# Mutating a nanobody against mouse acyl-coenzyme A thioesterase 9

Target, the HotDog ACOT-type domain of mouse mitochondrial acyl-coenzyme A thioesterase 9: SYIEVLLPLGTDPELRDKYVTVQNTVRFGRILEDLDSLGVLVCYMHNHNHSTKMSPLSIVTVLVDKIDMCKHSLSPEQDIKFTGHVSWVGNTSMEVKMKMFQLHNDEKYWPVLDATFVMVARDSE

Starting nanobody, numbered sequentially along the chain: QVQLVESGGGLVQPGRSLRLSCAASGYTVEDYFNAWYRQAPGKQRELVASIGKYGAKAYADSVKGRFTISRDNGKNTVYLQMNSLKPEDTAVYYCNVLGRNYWGQGTQVTVSS

Backbone model:
């Protein structure tokens, strides 16, 4: 399973206000919340069991194995793209590889971050 | 307690537009990742679009550039604007709270000459 998320910091000022401080810095904590949600989404897309009303499984992030910031810093004014896919599947766990890109010179997306999240499916209490 | 009511489907000609609404109660749409799925006859339910807590949006490749997800936090409602509709968009469309198993009855969209 594979998914892309577009974050139009360059073209949507209302959305930009949600991710950028008044000091013109990117709120990385909000980025991490989005990556966590992307991990959950990718896991549910991988799990085909739940076709109707209910999923009995809770999916939680257990471990962020690696965050590797590439050589380009985050710009508060250029679009960001996230990608995610399942890279490994265990009995109750999944590894999700996530990447973040940012638009450079309004032309090409350059890599900014690689992250590996370990997600665990649990029965509801 | 959580209730999702989809509306706005119908029969339309190819190339036309529809706007789907998902009225939510029992939770605040702004606090969760919300999604639209669709299911055509004989096919698995597939993700169409999602919108995150801070407005981040995702789209299936087949609808990029044609569909737009949005929300109105004051009305606690999530929308799917569907432009340039094609016959392959024919399906029952469902809204969903990501990570929760709450689904409504769906709204039928039929794109046909």
């Amino acid at each position: 399973s594979y998914i892309e998320v577009l974050l139009p910091l360059g073209t949507d000022p209302e959305l930009r206000d949600k991710y950028v401080t008044v000091q013109n810095t990117v709120r990385f904590g909000r980025i991490l919340e989005d990556l966590d949600s992307l991990g959950v989404l990718v896991c549910y897309m991988h799990n085909h069991n739940h076709s109707t009303k209910m999923s009995p499984l809770s999916i939680v992030t257990v471990l962020v194995d690696k965050i590797d910031m590439c050589k380009h810093s985050l710009s508060p004014e250029q679009d960001i793209k996230f990608t995610g896919h399942v890279s490994w599947v265990g009995n109750t766990s999944m590894e999700v590889k996530m990447k973040m890109f940012q638009l450079h010179n309004d032309e090409k997306y350059w890599p900014v971050l690689d992250a590996t999240f370990v997600m665990v499916a649990r029965d509801s209490e | 307690q959580v209730q999702l009511v989809e509306s706005g489907g119908g029969l339309v000609q190819p190339g036309r537009s529809l706007r789907l609404s998902c009225a939510a109660s029992g939770y605040t749409v702004e606090d969760y990742f919300n999604a639209w799925y669709r299911q055509a006859p004989g096919k698995q339910r597939e993700l169409v679009a999602s919108i995150g807590k801070y407005g981040a949006k995702a789209y299936a490749d087949s609808v990029k550039g044609r569909f737009t997800i949005s929300r109105d936090n004051g009305k606690n409602t999530v929308y799917l604007q569907m432009n340039s509709l094609k016959p392959e968009d024919t399906a029952v469309y469902y809204c969903n709270v990501l990570g929760r198993n709450y689904w409504g009855q769906g709204t039928q969209v039929t794109v046909s000459s």

All structures and changes in binding described here were computed, not measured.

1. According to the prediction, A56G bound far worse than the starting design, which remained the reference. In the binder's CDR2, Ala56 had lightly touched the target's Val5, Leu7, Leu15, Tyr19 and Asp34, and the glycine variant could not be placed with confidence. Even a methyl group may matter in such a hollow, both by filling space and by restraining the loop.

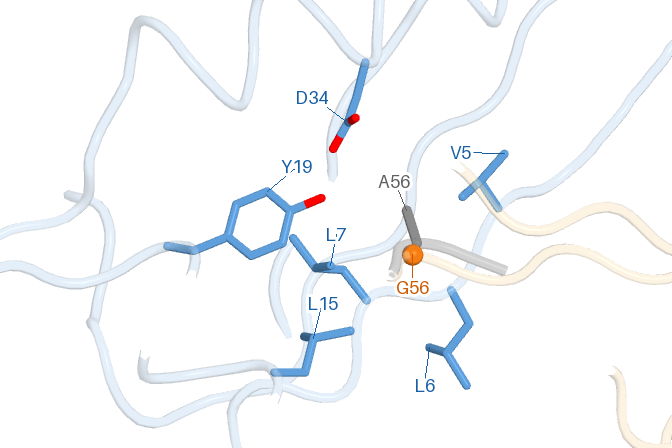
A56G overlaid on the reference pose near target Val5, Leu7, Tyr19 and Asp34, with the old side chain gray, the new one orange and target residues blue. Throughout, dashed lines are the polar contacts of just the one model drawn; the description keeps to bonds found in a majority of the models.

2. L98V, in CDR3, was predicted to be favorable for binding and became the reference. Leu98 had packed against the target's helical Leu41, whereas Val98 reached both Val40 and Leu41. The shorter, branched side chain probably sat more snugly on this hydrophobic patch. Elsewhere, binder Phe33 gained contact with target Asp34, and binder Gln44 with target Asn49.

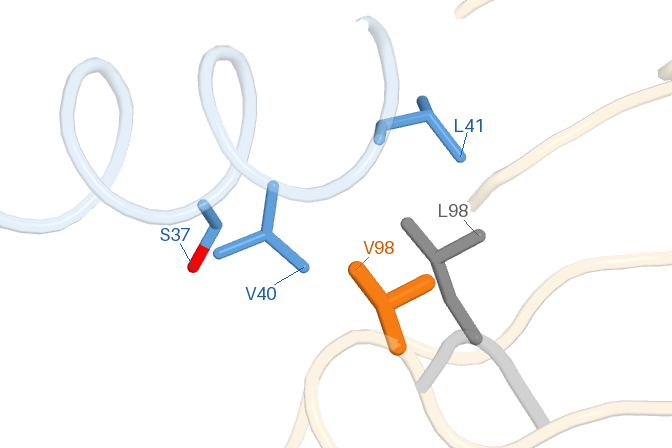
L98V beside target Ser37, Val40 and Leu41.

3. Judged against the reference, the modelled hold of G55R/G99V on the target was far looser. Gly55 in CDR2 had grazed target Leu15, while Gly99 in CDR3 lay close to target Val40, Tyr44, Ser58 and Ile59. No reliable pose emerged. Replacing a glycine adds bulk and restricts the backbone, and either mutation could have been responsible.

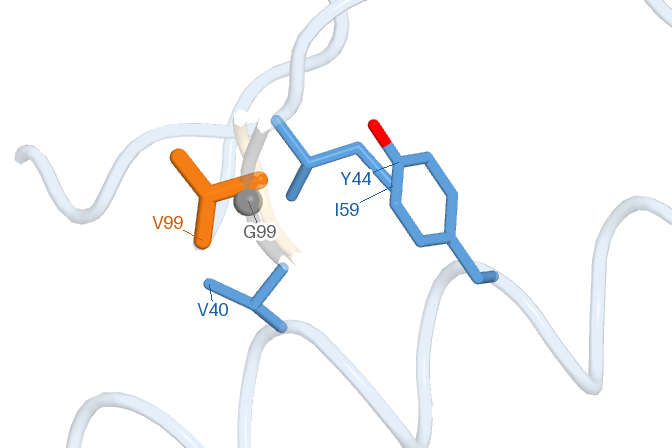
G99V overlaid on the reference pose near target Val40, Tyr44 and Ile59.

4. Variant Y54G was predicted to lower affinity sharply. Tyr54 in CDR2 had packed against the target's Tyr19, Arg30 and Glu33 and hydrogen-bonded to Glu33. Glycine offers neither the ring nor the hydroxyl, and the model found no convincing way to dock the variant. This suggested that the tyrosine anchored the loop on the target's helices.

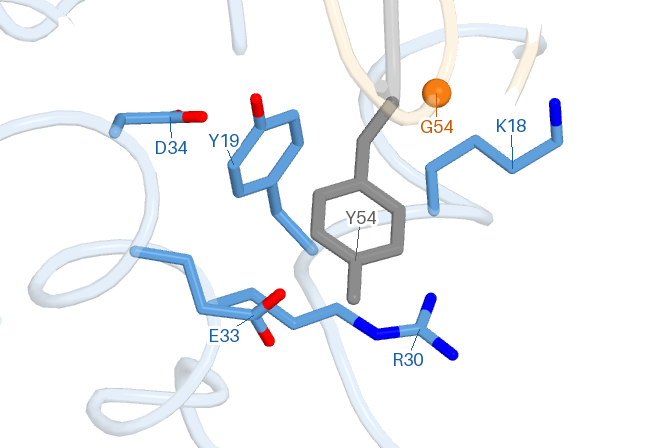
Y54G overlaid on the reference pose near target Tyr19, Arg30 and Glu33.

5. The prediction had G55S binding far worse than the reference, with no dependable pose. Gly55 had only brushed target Leu15, so lost contacts hardly explained the result. When even serine fails at a glycine position, the loop may need a backbone conformation that other residues adopt poorly, or may have no room for a side chain. It also meant that the change at position 55 might have sufficed to undo variant 3.

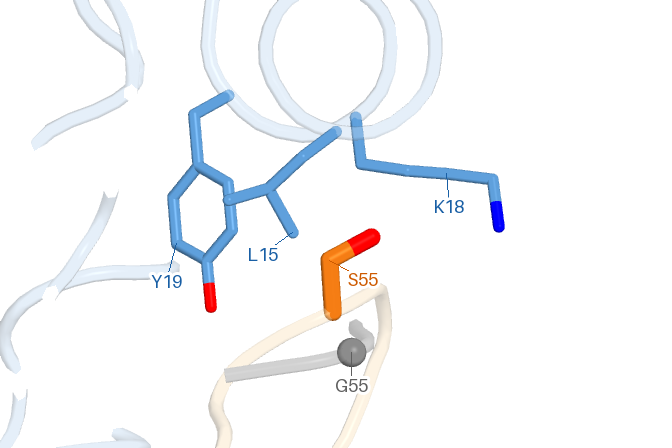
G55S overlaid on the reference pose near target Leu15, Lys18 and Tyr19.

6. Y54E/K57Y was computed to be strongly unfavorable for binding, and its placement was uncertain. Glutamate removed the binder's Tyr54 ring and would have brought a negative charge close to target Glu33. Lys57, also in CDR2, had only light contact with Val5 and Leu6 on a target strand. Losing the tyrosine was a plausible cause, but the effect of K57Y could not be separated from it.

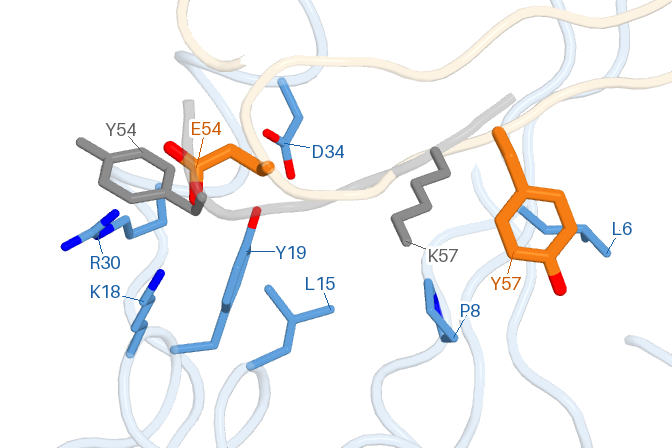
Y54E/K57Y with target Leu6, Tyr19, Arg30 and Asp34.

7. The predicted hold of A56S was neither firmer nor looser than that of the reference, and the mutation was not kept. Where Ala56 had made only light contacts, Ser56 hydrogen-bonded to target Asp34. The new bond may merely have repaid the cost of taking a hydroxyl out of water. Serine, close to alanine in size, was tolerated where glycine had not been.

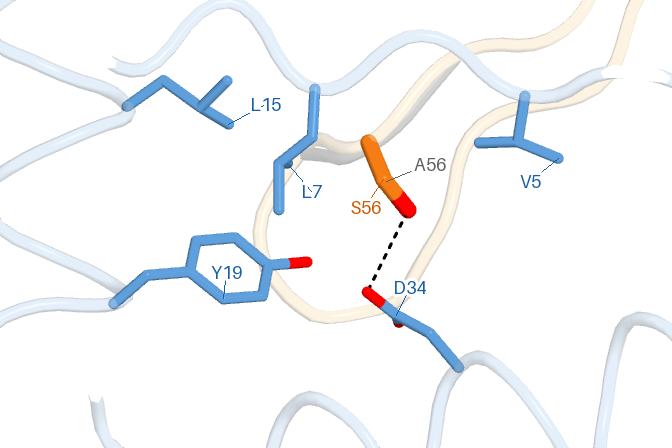
A56S among target Val5, Leu7, Leu15, Tyr19 and Asp34.

8. Variant G55V/N101D came out as strongly affinity-lowering in the calculation and had no trustworthy pose. Valine put a branched side chain at binder position 55, near target Leu15, where serine had already failed. Asn101 in CDR3 had packed on Pro56 in a target loop, and aspartate added a charge there. Given the likely damage from replacing Gly55, little could be learned about N101D.

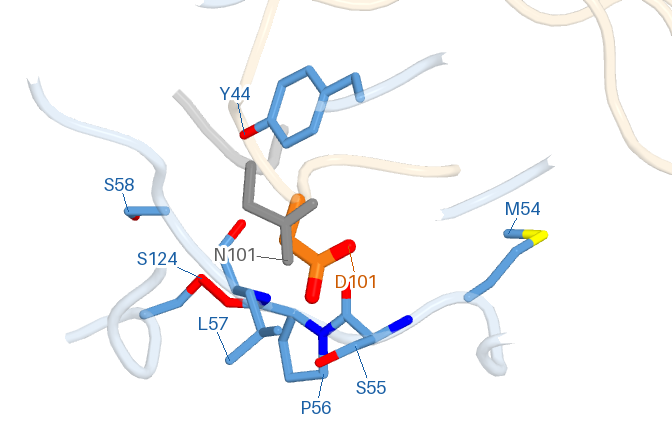
N101D overlaid on the reference pose near target Tyr44, Ser55, Pro56 and Leu57.

9. According to the model, Y54L/N101S bound far worse than the reference and could not be positioned reliably. Leucine kept binder position 54 hydrophobic but had neither a flat ring nor a hydroxyl for target Glu33. Serine shortened the binder residue that had rested on target Pro56. The result fitted a need for tyrosine, although N101S may have contributed.

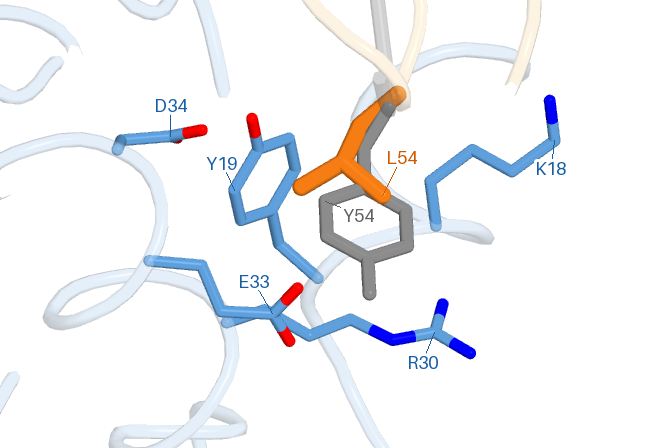
Y54L overlaid on the reference pose near target Tyr19, Arg30 and Glu33.

10. Y54H/G99S was predicted to be very unfavorable for binding, and the complex was poorly defined. Histidine is aromatic and can form hydrogen bonds, but it is shorter than tyrosine and may not have spanned the target's Tyr19, Arg30 and Glu33. Ser99 added a small polar group to the binder near target Val40 and Ile59, and its share of the loss was unknown.

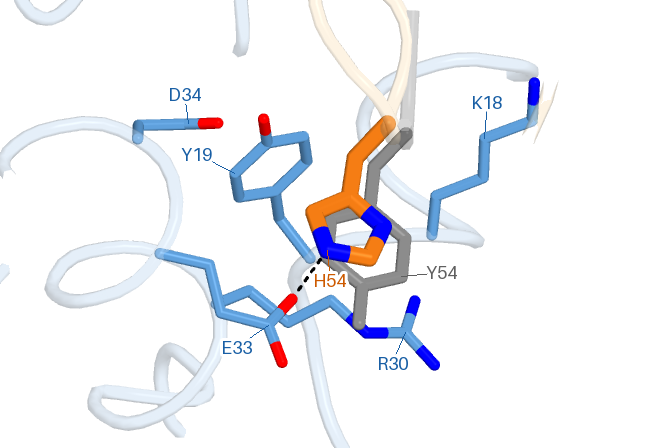
Y54H with target Lys18, Tyr19, Arg30, Glu33 and Asp34.

11. Set against the reference, F33L had about the same computed hold, so it was not adopted at this step. Phe33 in CDR1 had packed on target Asp34 and Ser37, while Leu33 packed on Ser37 and Leu41. One contact along the helix was traded for another, which suggested that this position did not require an aromatic ring.

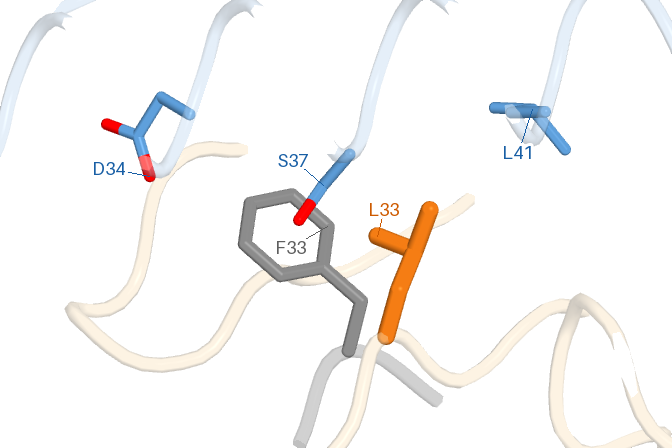
F33L beside target Asp34, Ser37 and Leu41.

12. Variant Y54R/G55L was predicted to reduce affinity greatly, and no credible pose was found. Arginine might in principle have paired with target Glu33, but it would also have approached the like-charged Arg30 and given up the tyrosine ring's packing. Leucine added bulk near target Leu15. Both binder positions had already proved sensitive to single mutations, so either could explain the loss.

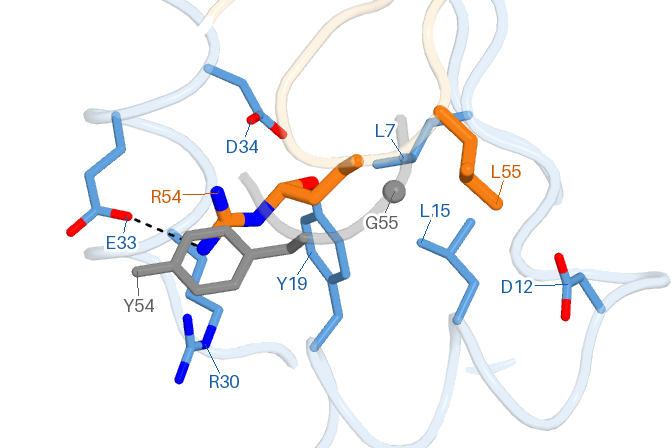
Y54R/G55L with target Leu15, Tyr19, Arg30 and Glu33.

13. By the prediction, F33L/G99R bound better than the reference and replaced it. Leu33 again packed on target Ser37 and Leu41. Arg99 formed a salt bridge with target Asp36, which glycine could not reach. Binder Val98 also gained target Tyr44, and binder Asn101 moved from target Pro56 to Met54. Because F33L alone had been neutral, the arginine was the likely source of the gain. Position 99 could evidently accept a long side chain, so the earlier failures involving it may have come from the accompanying mutations.

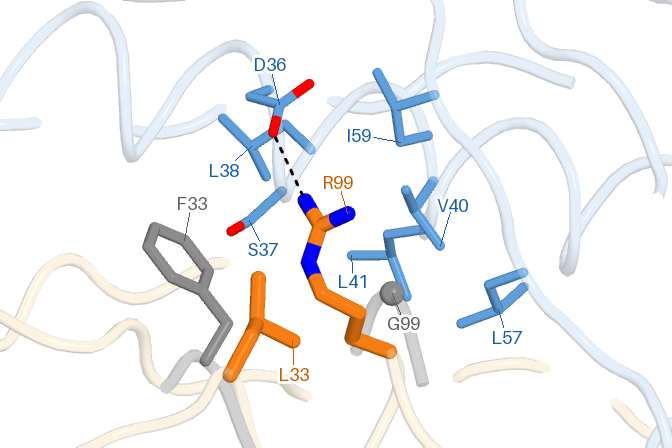
F33L/G99R with target Asp36, Ser37, Val40 and Leu41.

14. G52T/A58G, both in CDR2, was favorable for binding in the model and became the reference. Gly52 had made no consistent contact, whereas Thr52 hydrogen-bonded to target Tyr19 and Asp34 and packed on Asp34 and Leu38, a setting suited to its hydroxyl and methyl groups. Gly58 gave up alanine's packing on target Ile3 and Val5 and only skimmed Glu4 and Val5.

   The binder's Ala56 backbone also gained a hydrogen bond to target Tyr19, and its Lys57 regained a backbone-to-backbone bond with target Leu6 that the starting design had made. Threonine may have secured the loop while glycine let it settle against the strand, but neither mutation was tested alone.

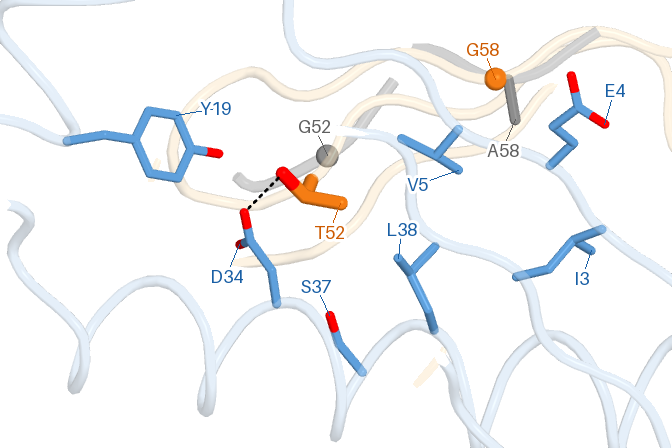
G52T/A58G with target Ile3, Val5, Tyr19, Asp34 and Leu38.

15. Compared with this reference, the predicted hold of Y54Q/A56I was far looser, and its pose was unresolved. Glutamine could offer hydrogen bonds but not the ring that had lain against target Tyr19 and Arg30. Isoleucine added branched bulk at binder position 56, whose backbone had bonded to target Tyr19. Lost packing, crowding or both could have been at work.

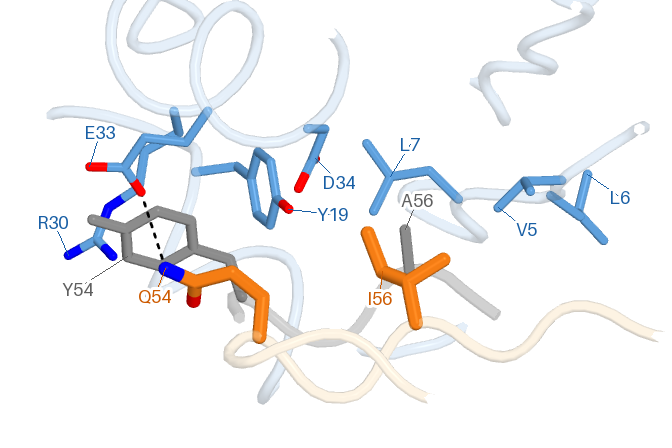
Y54Q/A56I with target Val5, Leu7, Tyr19, Arg30 and Glu33.

16. Variant S50N/Y54M was computed to be affinity-lowering, though less severely than the other variants lacking Tyr54. In CDR2, Asn50 packed on target Leu41, which serine had scarcely reached. Met54 packed on target Lys18, Tyr19 and Arg30 but lost the packing and hydrogen bond with Glu33. Binder Ala56 gained contact with target Leu7, yet both it and Thr52 lost their hydrogen bonds to target Tyr19. Flexible methionine may have replaced part of the ring's surface without preserving the polar network, although the part played by S50N was not isolated.

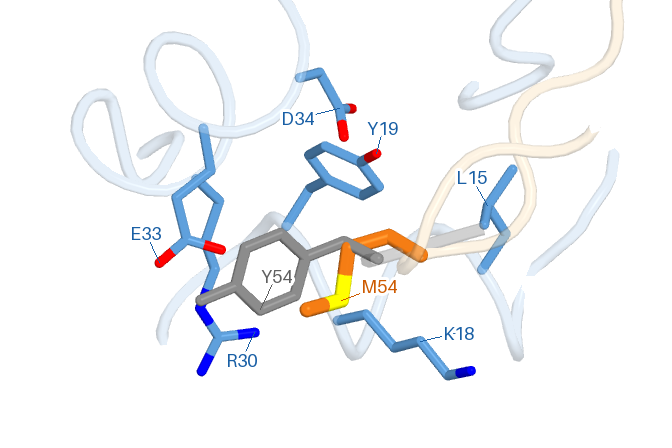
Y54M with target Lys18, Tyr19, Arg30 and Glu33.

17. According to the prediction, A56R bound far worse than the reference. Arg56 packed on target Val5 and Leu7 and made a salt bridge with Asp34, but the backbone bond from this position to target Tyr19 disappeared. So did binder Thr52's bond to Tyr19, along with the packing of binder Leu33 on target Leu38 and binder Leu47 on target Met45. The large side chain probably pushed the binder out of position, costing more than the salt bridge returned.

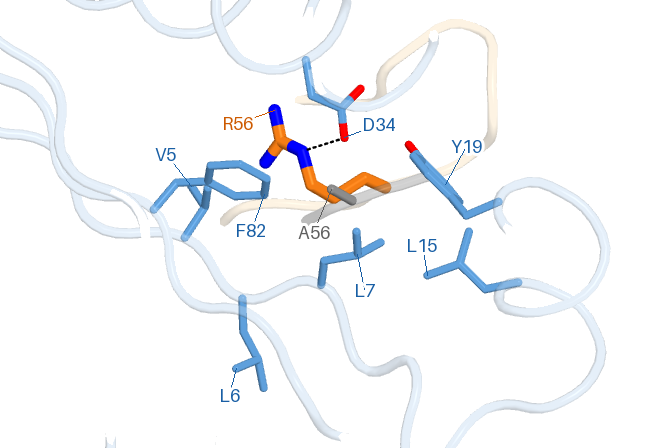
A56R among target Val5, Leu7, Tyr19, Asp34 and Phe82.

18. A56H was predicted to be highly unfavorable for binding and gave no reliable pose. A rigid ring was probably too large for the space where the binder's Ala56 had sat with its backbone bonded to target Tyr19. Across the variants, this site appeared to suit a small side chain, with both glycine and larger residues faring badly.

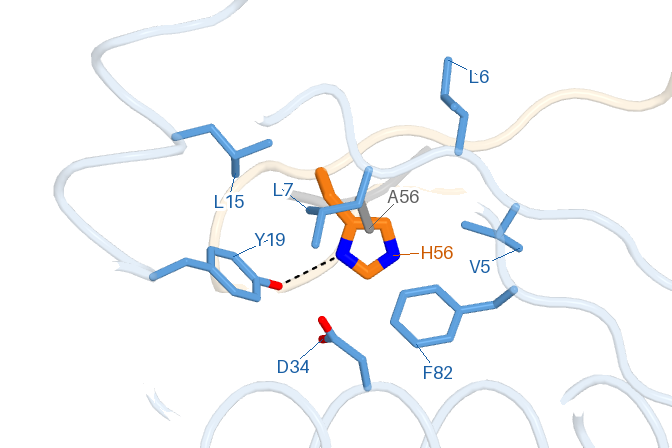
A56H among target Val5, Leu7, Leu15, Tyr19 and Asp34.

The best design overall was variant 14, which carried F33L/G52T/A58G/L98V/G99R. It was predicted to bind far better than the starting nanobody, with a confidently modelled interface.

Final sequence: QVQLVESGGGLVQPGRSLRLSCAASGYTVEDYLNAWYRQAPGKQRELVASITKYGAKGYADSVKGRFTISRDNGKNTVYLQMNSLKPEDTAVYYCNVVRRNYWGQGTQVTVSS

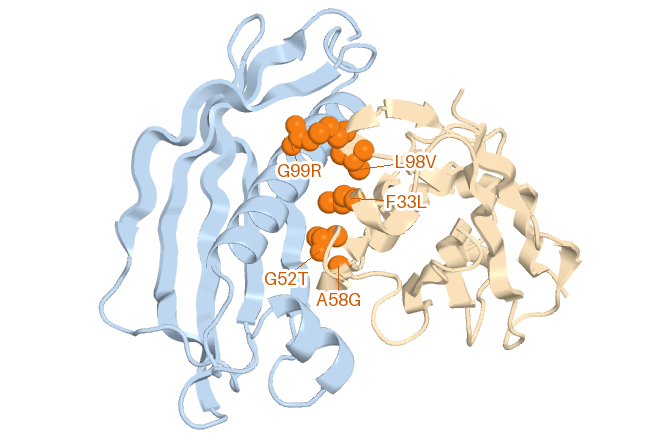
The whole final complex, with the target pale blue, the binder pale orange and side chains that differ from the start as orange spheres.

The predictions favored a closely fitted CDR2 at the target's Tyr19, Arg30, Glu33 and Asp34. On the binder, that meant tyrosine at 54 for ring packing and a hydrogen bond, glycine at 55, and alanine or serine at 56. Threonine at 52, together with glycine at 58, extended the hydrogen bonding. Binder Lys53 paired with target Glu33, Lys64 with target Glu4, and the Lys57 backbone with target Leu6, although the value of these contacts was not tested separately.

Along the target's helical surface from Ser37 to Met45, the predictions favored hydrophobic binder residues: valine at 98, leucine or phenylalanine at 33, and the unchanged framework Leu47. Binder Arg99 supplied a positive charge for target Asp36. In the final model, binder Asn101 also packed on target Tyr44, and framework Tyr37 and Trp103 on target His48.

The predictions argued against replacing the binder's Tyr54 or Gly55, and against either removing the side chain at 56 or making it bulky. An added hydrogen bond or salt bridge did not guarantee a gain, and the salt bridge that came at the expense of surrounding contacts left predicted binding much weaker.